Shaping a minibinder against a DUF1684 protein

The target is a DUF1684 domain-containing protein from Flavobacteriaceae. Its binding site is built largely from loops, which offer exposed backbone, several tyrosines and many charged side chains.

Target sequence: MRNLLIFLLFTSSLTFSQQSKNEVLTYQKALNDSYFDAKETPLKPEEIVHFNGLVFYEYNADFVVLAKLEKLENEKTFQMPTSSGKNQDYKRYGILKFNIYGQNFELEVYQNLNLIKRKGYEKHLFLPFIDLTSGNETYGAGRYLDIEIPDENILWLDFNKAYHPYCAYTSGYSCPITPDVNFLNIKVLAGVKF

Starting minibinder, 87 residues: MEEVYVFKAYSLNDDGFIEMLFVVKVFKYEEDGKIKYKLVIFPPGLAKFLSSYEVENLKNKEEIKKAIKEILEEEMENEVIFDGEEV

In silico complex, binder last:
Amino acid sequence: MRNLLIFLLFTSSLTFSQQSKNEVLTYQKALNDSYFDAKETPLKPEEIVHFNGLVFYEYNADFVVLAKLEKLENEKTFQMPTSSGKNQDYKRYGILKFNIYGQNFELEVYQNLNLIKRKGYEKHLFLPFIDLTSGNETYGAGRYLDIEIPDENILWLDFNKAYHPYCAYTSGYSCPITPDVNFLNIKVLAGVKF
Amino acid sequence: MEEVYVFKAYSLNDDGFIEMLFVVKVFKYEEDGKIKYKLVIFPPGLAKFLSSYEVENLKNKEEIKKAIKEILEEEMENEVIFDGEEV
Repeated sequence: MRNLLIFLLFTSSLTFSQQSKNEVLTYQKALNDSYFDAKETPLKPEEIVHFNGLVFYEYNADFVVLAKLEKLENEKTFQMPTSSGKNQDYKRYGILKFNIYGQNFELEVYQNLNLIKRKGYEKHLFLPFIDLTSGNETYGAGRYLDIEIPDENILWLDFNKAYHPYCAYTSGYSCPITPDVNFLNIKVLAGVKF
Repeated sequence: MEEVYVFKAYSLNDDGFIEMLFVVKVFKYEEDGKIKYKLVIFPPGLAKFLSSYEVENLKNKEEIKKAIKEILEEEMENEVIFDGEEV
């Protein structure tokens, strides 16, 4: 019995780690496939013809980090700037705190106040960030992550799921501009790139 | 269930820029002798955050599109158009 329990815990840990990588790769393939599908793509028809696909960093486990979410209370609606010049109604939800290579980082996470009214989006958090790849290896206005409000204020933050705004590839979209405070002073070598 | 339509829709800000892109899959089914539709609405790619709705008493494609438009406009509080429509 005890040896079987130890074996099950060990195999579950290995299965979870491999499944986590596989889920990221499946996500990245589906996102890329959606850009080529005329019924899903954010691209204009003429842009699809010349599109060479989304590019991603090789899966990097160093950028899968345990983050602590500090929920903020009594936050007010603020106006999130966008590429169109029209602001969107957001609320600051909390601060993610985590460590990469021994260095401590913080990122604010936000609620889009119209989006969370949608059925199925009540727990959605928007996480825009800029890092030292921005403007070179990745989009200059930063990259995005989508996360869920966790039950215990702890979550795995997986930068391998980072994606570009549609504005990195096409025009006509109103894309949130990453707030200045959401800057990581390292190269986040995971997720989407150019 | 039978997938009968796939639509692409956009919510627009007041200046006509797209704030949200939706993929809408429409499934037809029968329940208790009645024809019903399930609408599955998600962003392009993997739909980690999806929503679904059940609607009935819809006679044709245009009534289905009208129902989708009404649902999304209520949720987004913005105008919603389908791909291929001009504003």

All structures and binding effects here come from computation, and none has been measured. Each round makes two substitutions in the incumbent, the best binder so far.

Round 1 changes serine 11 to valine and phenylalanine 42 to tyrosine, for a predicted gain. On strand 3, Phe42 only grazes target Glu40, whereas tyrosine adds a hydroxyl and hydrogen bonds to it. Position 11 makes no steady contact either way, so that bond is the likelier cause. Both substitutions are kept.

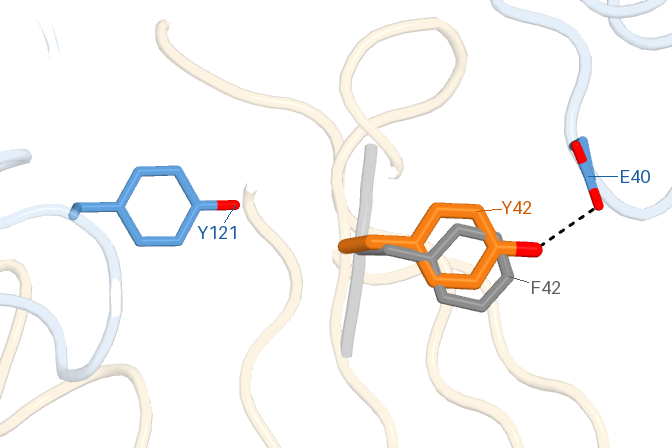
Phenylalanine 42 (gray, old) to tyrosine (orange, new), with target Glu40 and Tyr121 (blue). Throughout, dashed lines are the polar contacts of just the one model drawn; a bond that most other predictions lack is treated as absent in the text.

Round 2 changes leucine 21 to serine and phenylalanine 49 to leucine, and is expected to hurt. Leu21, on strand 2, rests against target Pro42 and Tyr166, a hydrophobic patch that small, polar serine hardly reaches. Loop residue 49 keeps its partners, so lost packing at 21 is a plausible cause, although binder Tyr42 and Lys48 also lose polar contacts.

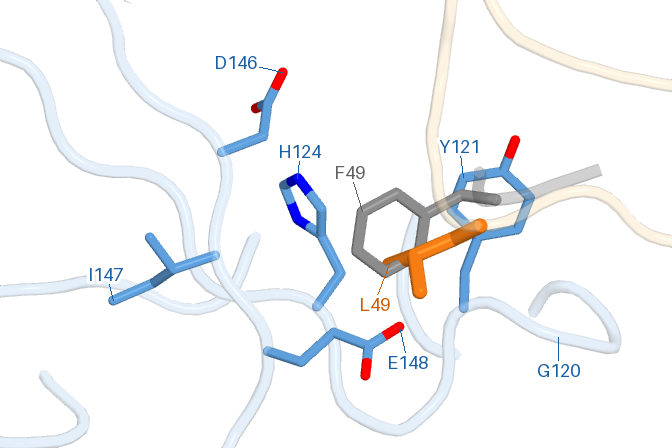
Phenylalanine 49 to leucine, beside target Tyr121, His124 and Glu148.

Round 3, glutamate 19 to tyrosine with phenylalanine 49 to isoleucine, gives a predicted loss. Tyr19 adds a hydrogen bond from strand 2 to target Asn112. Ile49 holds target Tyr121 but loses His124 and Glu148, suggesting that a short, branched side chain cannot span the surface the ring covers.

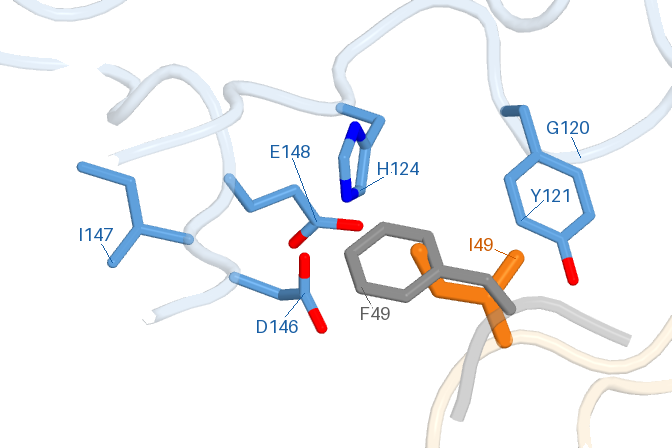
Phenylalanine 49 to isoleucine, beside target Tyr121, His124 and Glu148.

In round 4, isoleucine 18 to methionine and leucine 46 to methionine are expected to help. Position 18 keeps its backbone hydrogen bonds to target Gly172 and Ser174, and now packs against Gly172 as well as Tyr173. Loop residue 46 shifts from target Asp146 to Tyr163. Flexible methionine may fit better at either site, and both join the incumbent.

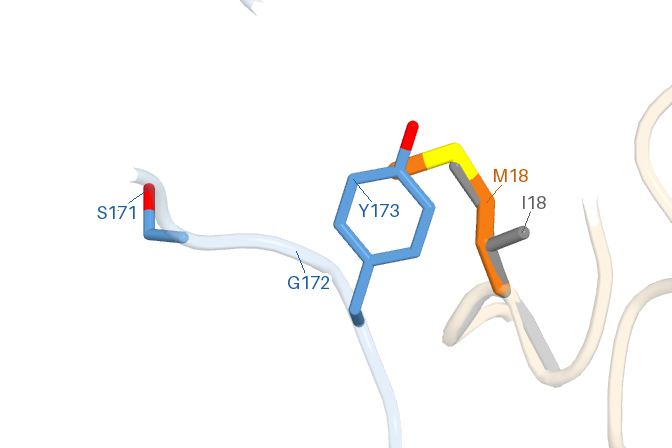
Isoleucine 18 to methionine, with target Ser171, Gly172 and Tyr173.

Round 5 changes glutamate 19 to leucine and leucine 21 to phenylalanine. The predicted loss is large, and the binder can no longer be placed reliably. In the incumbent, Glu19 lies against target Gln88 and Leu21 against target Pro42. Leucine may suit the polar neighbor poorly, or the ring may crowd the proline.

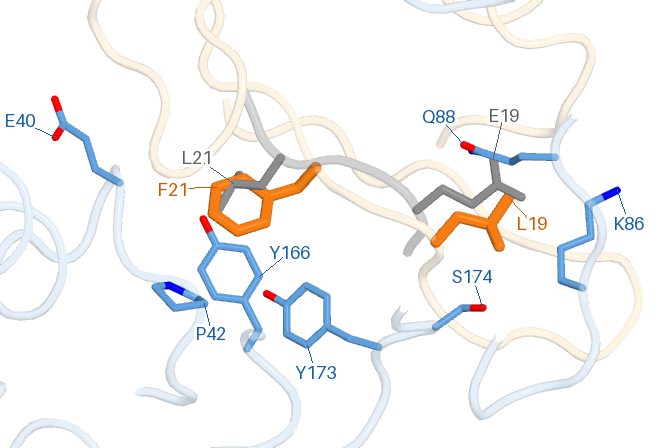
Leucine 21 to phenylalanine and glutamate 19 to leucine, near target Pro42, Gln88 and Tyr166.

Round 6, lysine 8 to asparagine with tyrosine 53 to phenylalanine, is expected to hurt badly and leaves no dependable complex. From strand 1, Lys8 hydrogen bonds to the backbone of target Ala38 and Thr41, which asparagine is probably too short to do. Binder Tyr53 lies against target Lys119, and its hydroxyl may matter too.

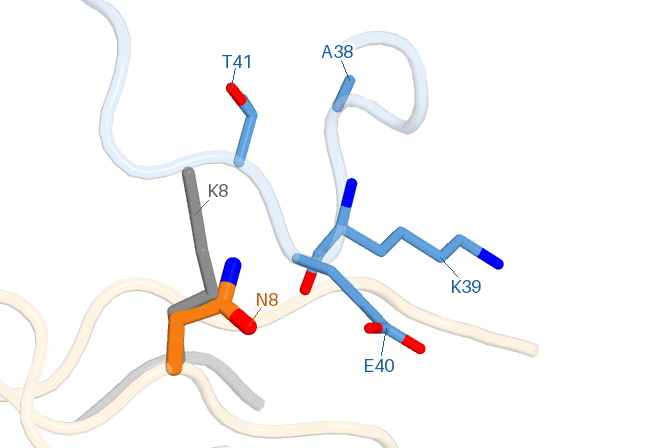
Lysine 8 to asparagine, overlaid on the earlier pose, with target Ala38 through Thr41.

Round 7 changes glycine 45 to asparagine and asparagine 78 to glutamine, both in loops, for a predicted gain. The backbone hydrogen bond at 45 moves from target Glu40 to Tyr27, and the new side chain meets target Tyr163 and Tyr166. Gln78, one carbon longer, turns a glancing touch with target Asn114 into a hydrogen bond. Binder Met46 also moves onto target His124 and Asp146. Added reach may help at both sites, and the pair is carried forward.

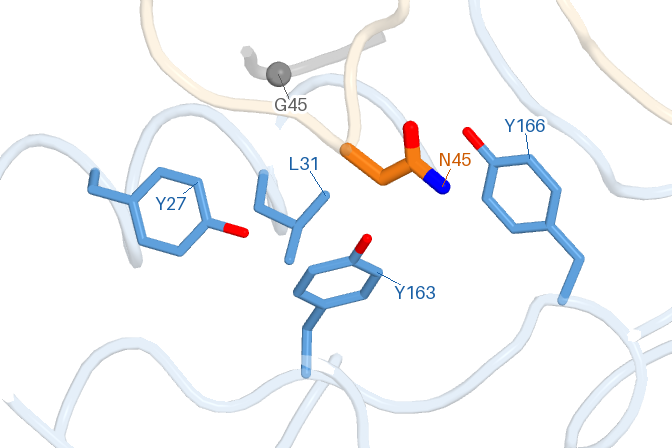
Glycine 45 to asparagine, with the old binder overlaid on the new pose, near target Tyr27, Tyr163 and Tyr166.

Round 8 pairs phenylalanine 22 to tyrosine with valine 23 to threonine, and a large predicted loss follows. On strand 2, Phe22 packs against target Arg118 and Val23 against target Glu40. Each substitution brings a hydroxyl that may be costly to bury, though the variant's placement is too uncertain to tell.

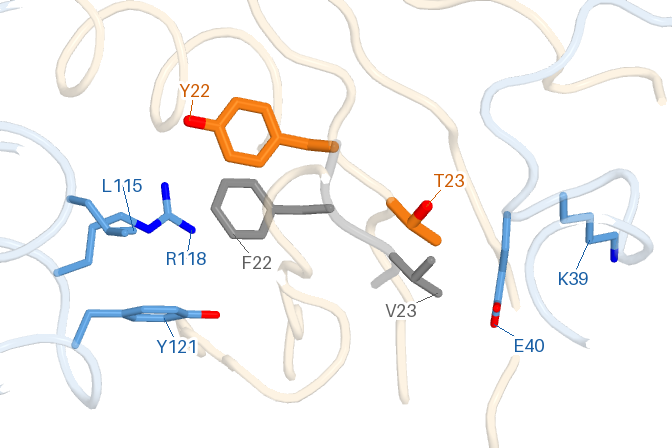
Phenylalanine 22 to tyrosine and valine 23 to threonine, near target Glu40 and Arg118.

Round 9 combines valine 23 to threonine with leucine 50 to lysine, and is expected to hurt severely, with no trustworthy pose. Loop residue Leu50 only brushes target Gly120 and Tyr121. Suspicion falls on Thr23, shared with round 8, but it is not tested alone.

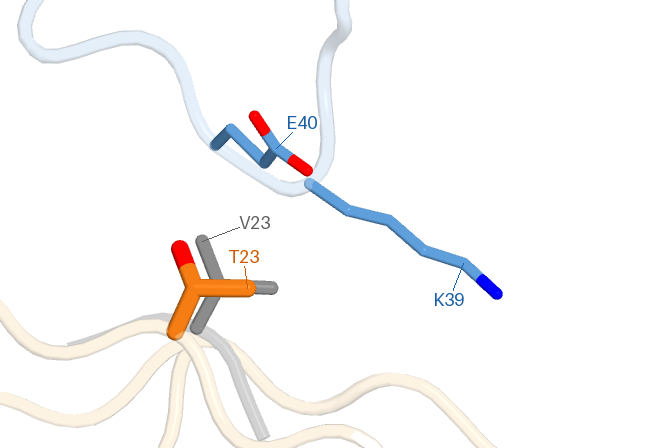
Valine 23 to threonine, beside target Lys39 and Glu40.

Round 10, glutamate 19 to aspartate with tyrosine 37 to phenylalanine, leaves predicted binding about level. The shorter acid stays against target Gln88 and adds a hydrogen bond to it, while position 37 has no steady target contact. The new bond may merely replace one to water. The incumbent stays.

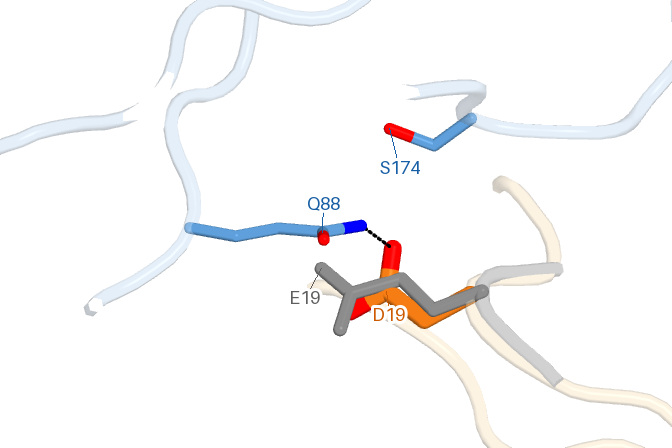
Glutamate 19 to aspartate, with target Gln88 and Ser174.

In round 11, asparagine 45 to lysine and lysine 48 to alanine bring a predicted loss. Lys45 keeps the contacts of asparagine, but alanine gives up the loop's salt bridge to target Glu23. That may explain the result, though a charge against target Tyr163 and Tyr166 could also be unfavorable.

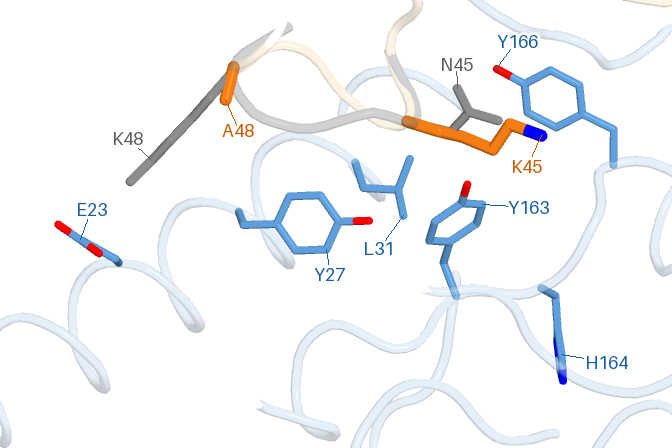
Asparagine 45 to lysine and lysine 48 to alanine, near target Glu23, Tyr163 and Tyr166.

Round 12 changes aspartate 15 to glutamine and phenylalanine 49 to glutamine, for a large predicted loss and no reliable pose. Asp15 scarcely meets target Lys86, whereas Phe49 packs against target Tyr121, His124 and Glu148. Trading that ring for a polar amide is the likelier cause.

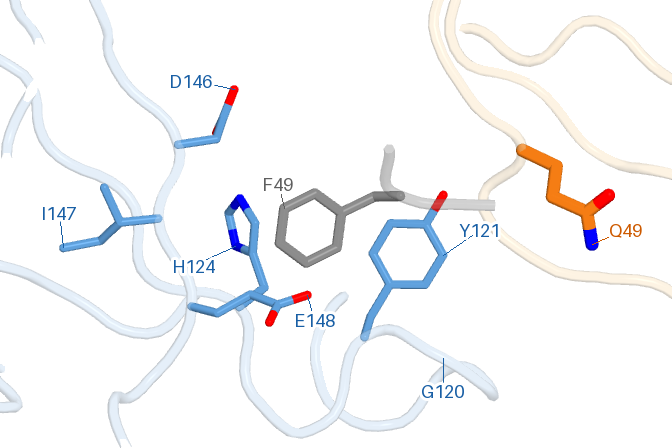
Phenylalanine 49 to glutamine, overlaid on the earlier pose, with target Tyr121, His124 and Glu148.

Round 13, aspartate 14 to asparagine with proline 43 to leucine, is predicted to be roughly neutral. Position 14 loses only a faint contact with target Lys86, and leucine lies against target Tyr121 as proline does. Both loop positions seem tolerant, but neither substitution is kept.

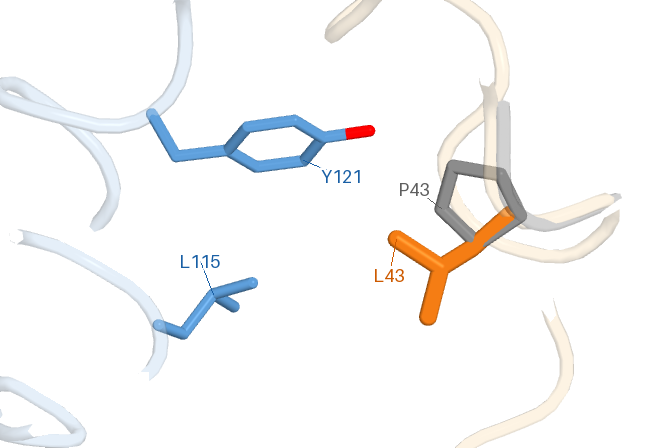
Proline 43 to leucine, with target Leu115 and Tyr121.

Round 14 changes methionine 18 to leucine and glutamate 19 to tyrosine, and is expected to hurt. Leu18 preserves methionine's contacts, and Tyr19 again bonds to target Asn112. Elsewhere, binder Asn13 switches its hydrogen bond from target Ser84 to Ser174, and binder Gln78 loses its bond to target Asn114. The bulky tyrosine, also present in round 3, may unsettle nearby contacts.

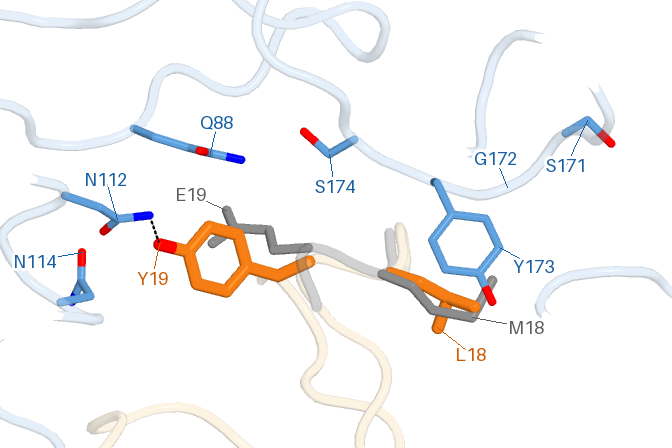
Methionine 18 to leucine and glutamate 19 to tyrosine, near target Gln88, Asn112 and Tyr173.

Round 15 changes phenylalanine 17 to isoleucine and glutamate 75 to alanine. The predicted loss is large and the pose uncertain. Phe17, on strand 2, covers target Ser84, Gly172 and Tyr173, while Glu75, on the helix, forms a salt bridge with target Arg118. Losing either the flat ring or the charge could be responsible.

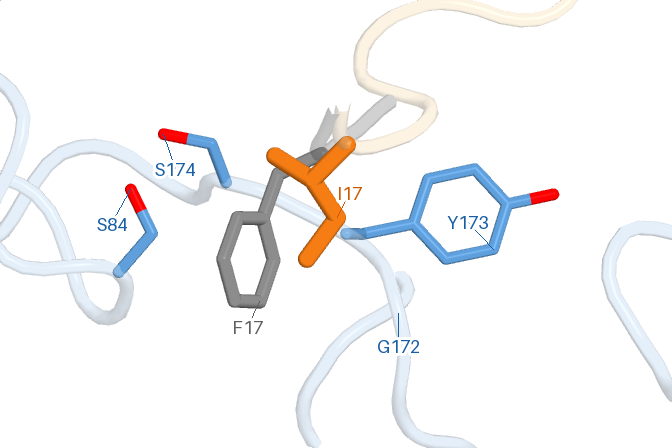
Phenylalanine 17 to isoleucine, overlaid on the earlier pose, with target Ser84, Gly172 and Tyr173.

In round 16, lysine 8 to histidine and glutamate 75 to leucine are expected to hurt greatly, and no credible complex emerges. Histidine lacks lysine's reach toward the target backbone, and leucine cannot pair with the charge of target Arg118. Both positions figure in earlier large losses, so either may matter.

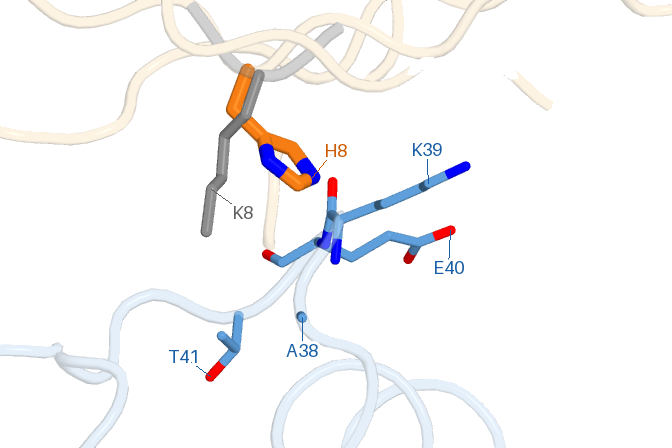
Lysine 8 to histidine, overlaid on the earlier pose, with target Ala38 through Thr41.

Round 17, methionine 18 to isoleucine with lysine 48 to aspartate, brings little predicted change. Ile18 keeps the backbone bonds but loses packing against target Gly172. Asp48 trades the salt bridge with target Glu23 for one with target Lys161, previously a nearby like charge. The effects may be small or may cancel, and the incumbent stands.

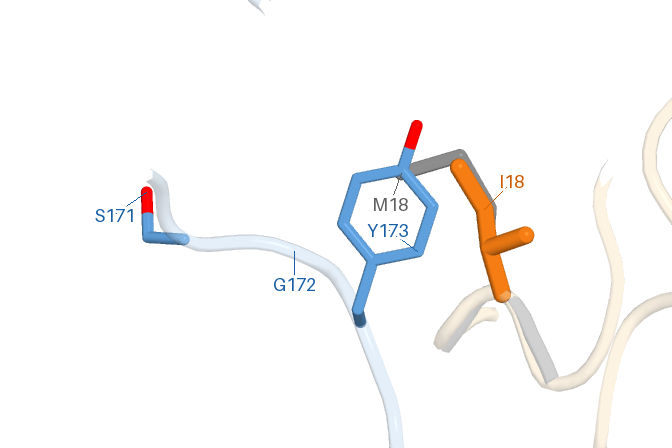
Methionine 18 to isoleucine, with target Ser171, Gly172 and Tyr173.

The best design is that of round 7, a large predicted gain over the start. It carries Val11, Met18, Tyr42, Asn45, Met46 and Gln78.

Final sequence: MEEVYVFKAYVLNDDGFMEMLFVVKVFKYEEDGKIKYKLVIYPPNMAKFLSSYEVENLKNKEEIKKAIKEILEEEMEQEVIFDGEEV

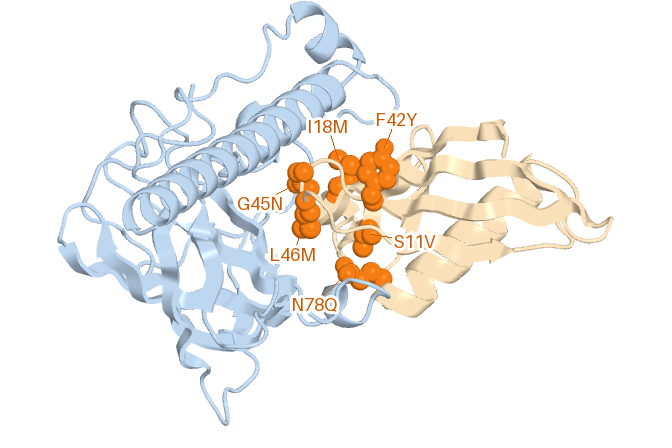
The final complex, with the target pale blue, the binder pale orange and side chains that differ from the start as orange spheres.

The predictions favor a binder whose strand 2 pairs with the backbone of target Gly172 and Ser174 through position 18, where methionine or isoleucine fits. That strand also supplies rings at 17 and 22 and aliphatic side chains at 21 and 23. Around it, they favor a long lysine at 8 for the target backbone, phenylalanine at 49 against target Tyr121 and His124, and an acid at 75 facing target Arg118. Predicted gains accompany hydrogen bonding side chains at binder positions 42 and 78, asparagine at 45 and methionine at 46, while 48 appears to accept either charge, given a partner.

Since the substitutions come in pairs, these assignments are inferences. They argue against polar replacements at binder positions 21, 23 and 49, smaller side chains at 17 and 49, leucine or tyrosine in place of the acid at 19, and removing the charge at 8 or 75.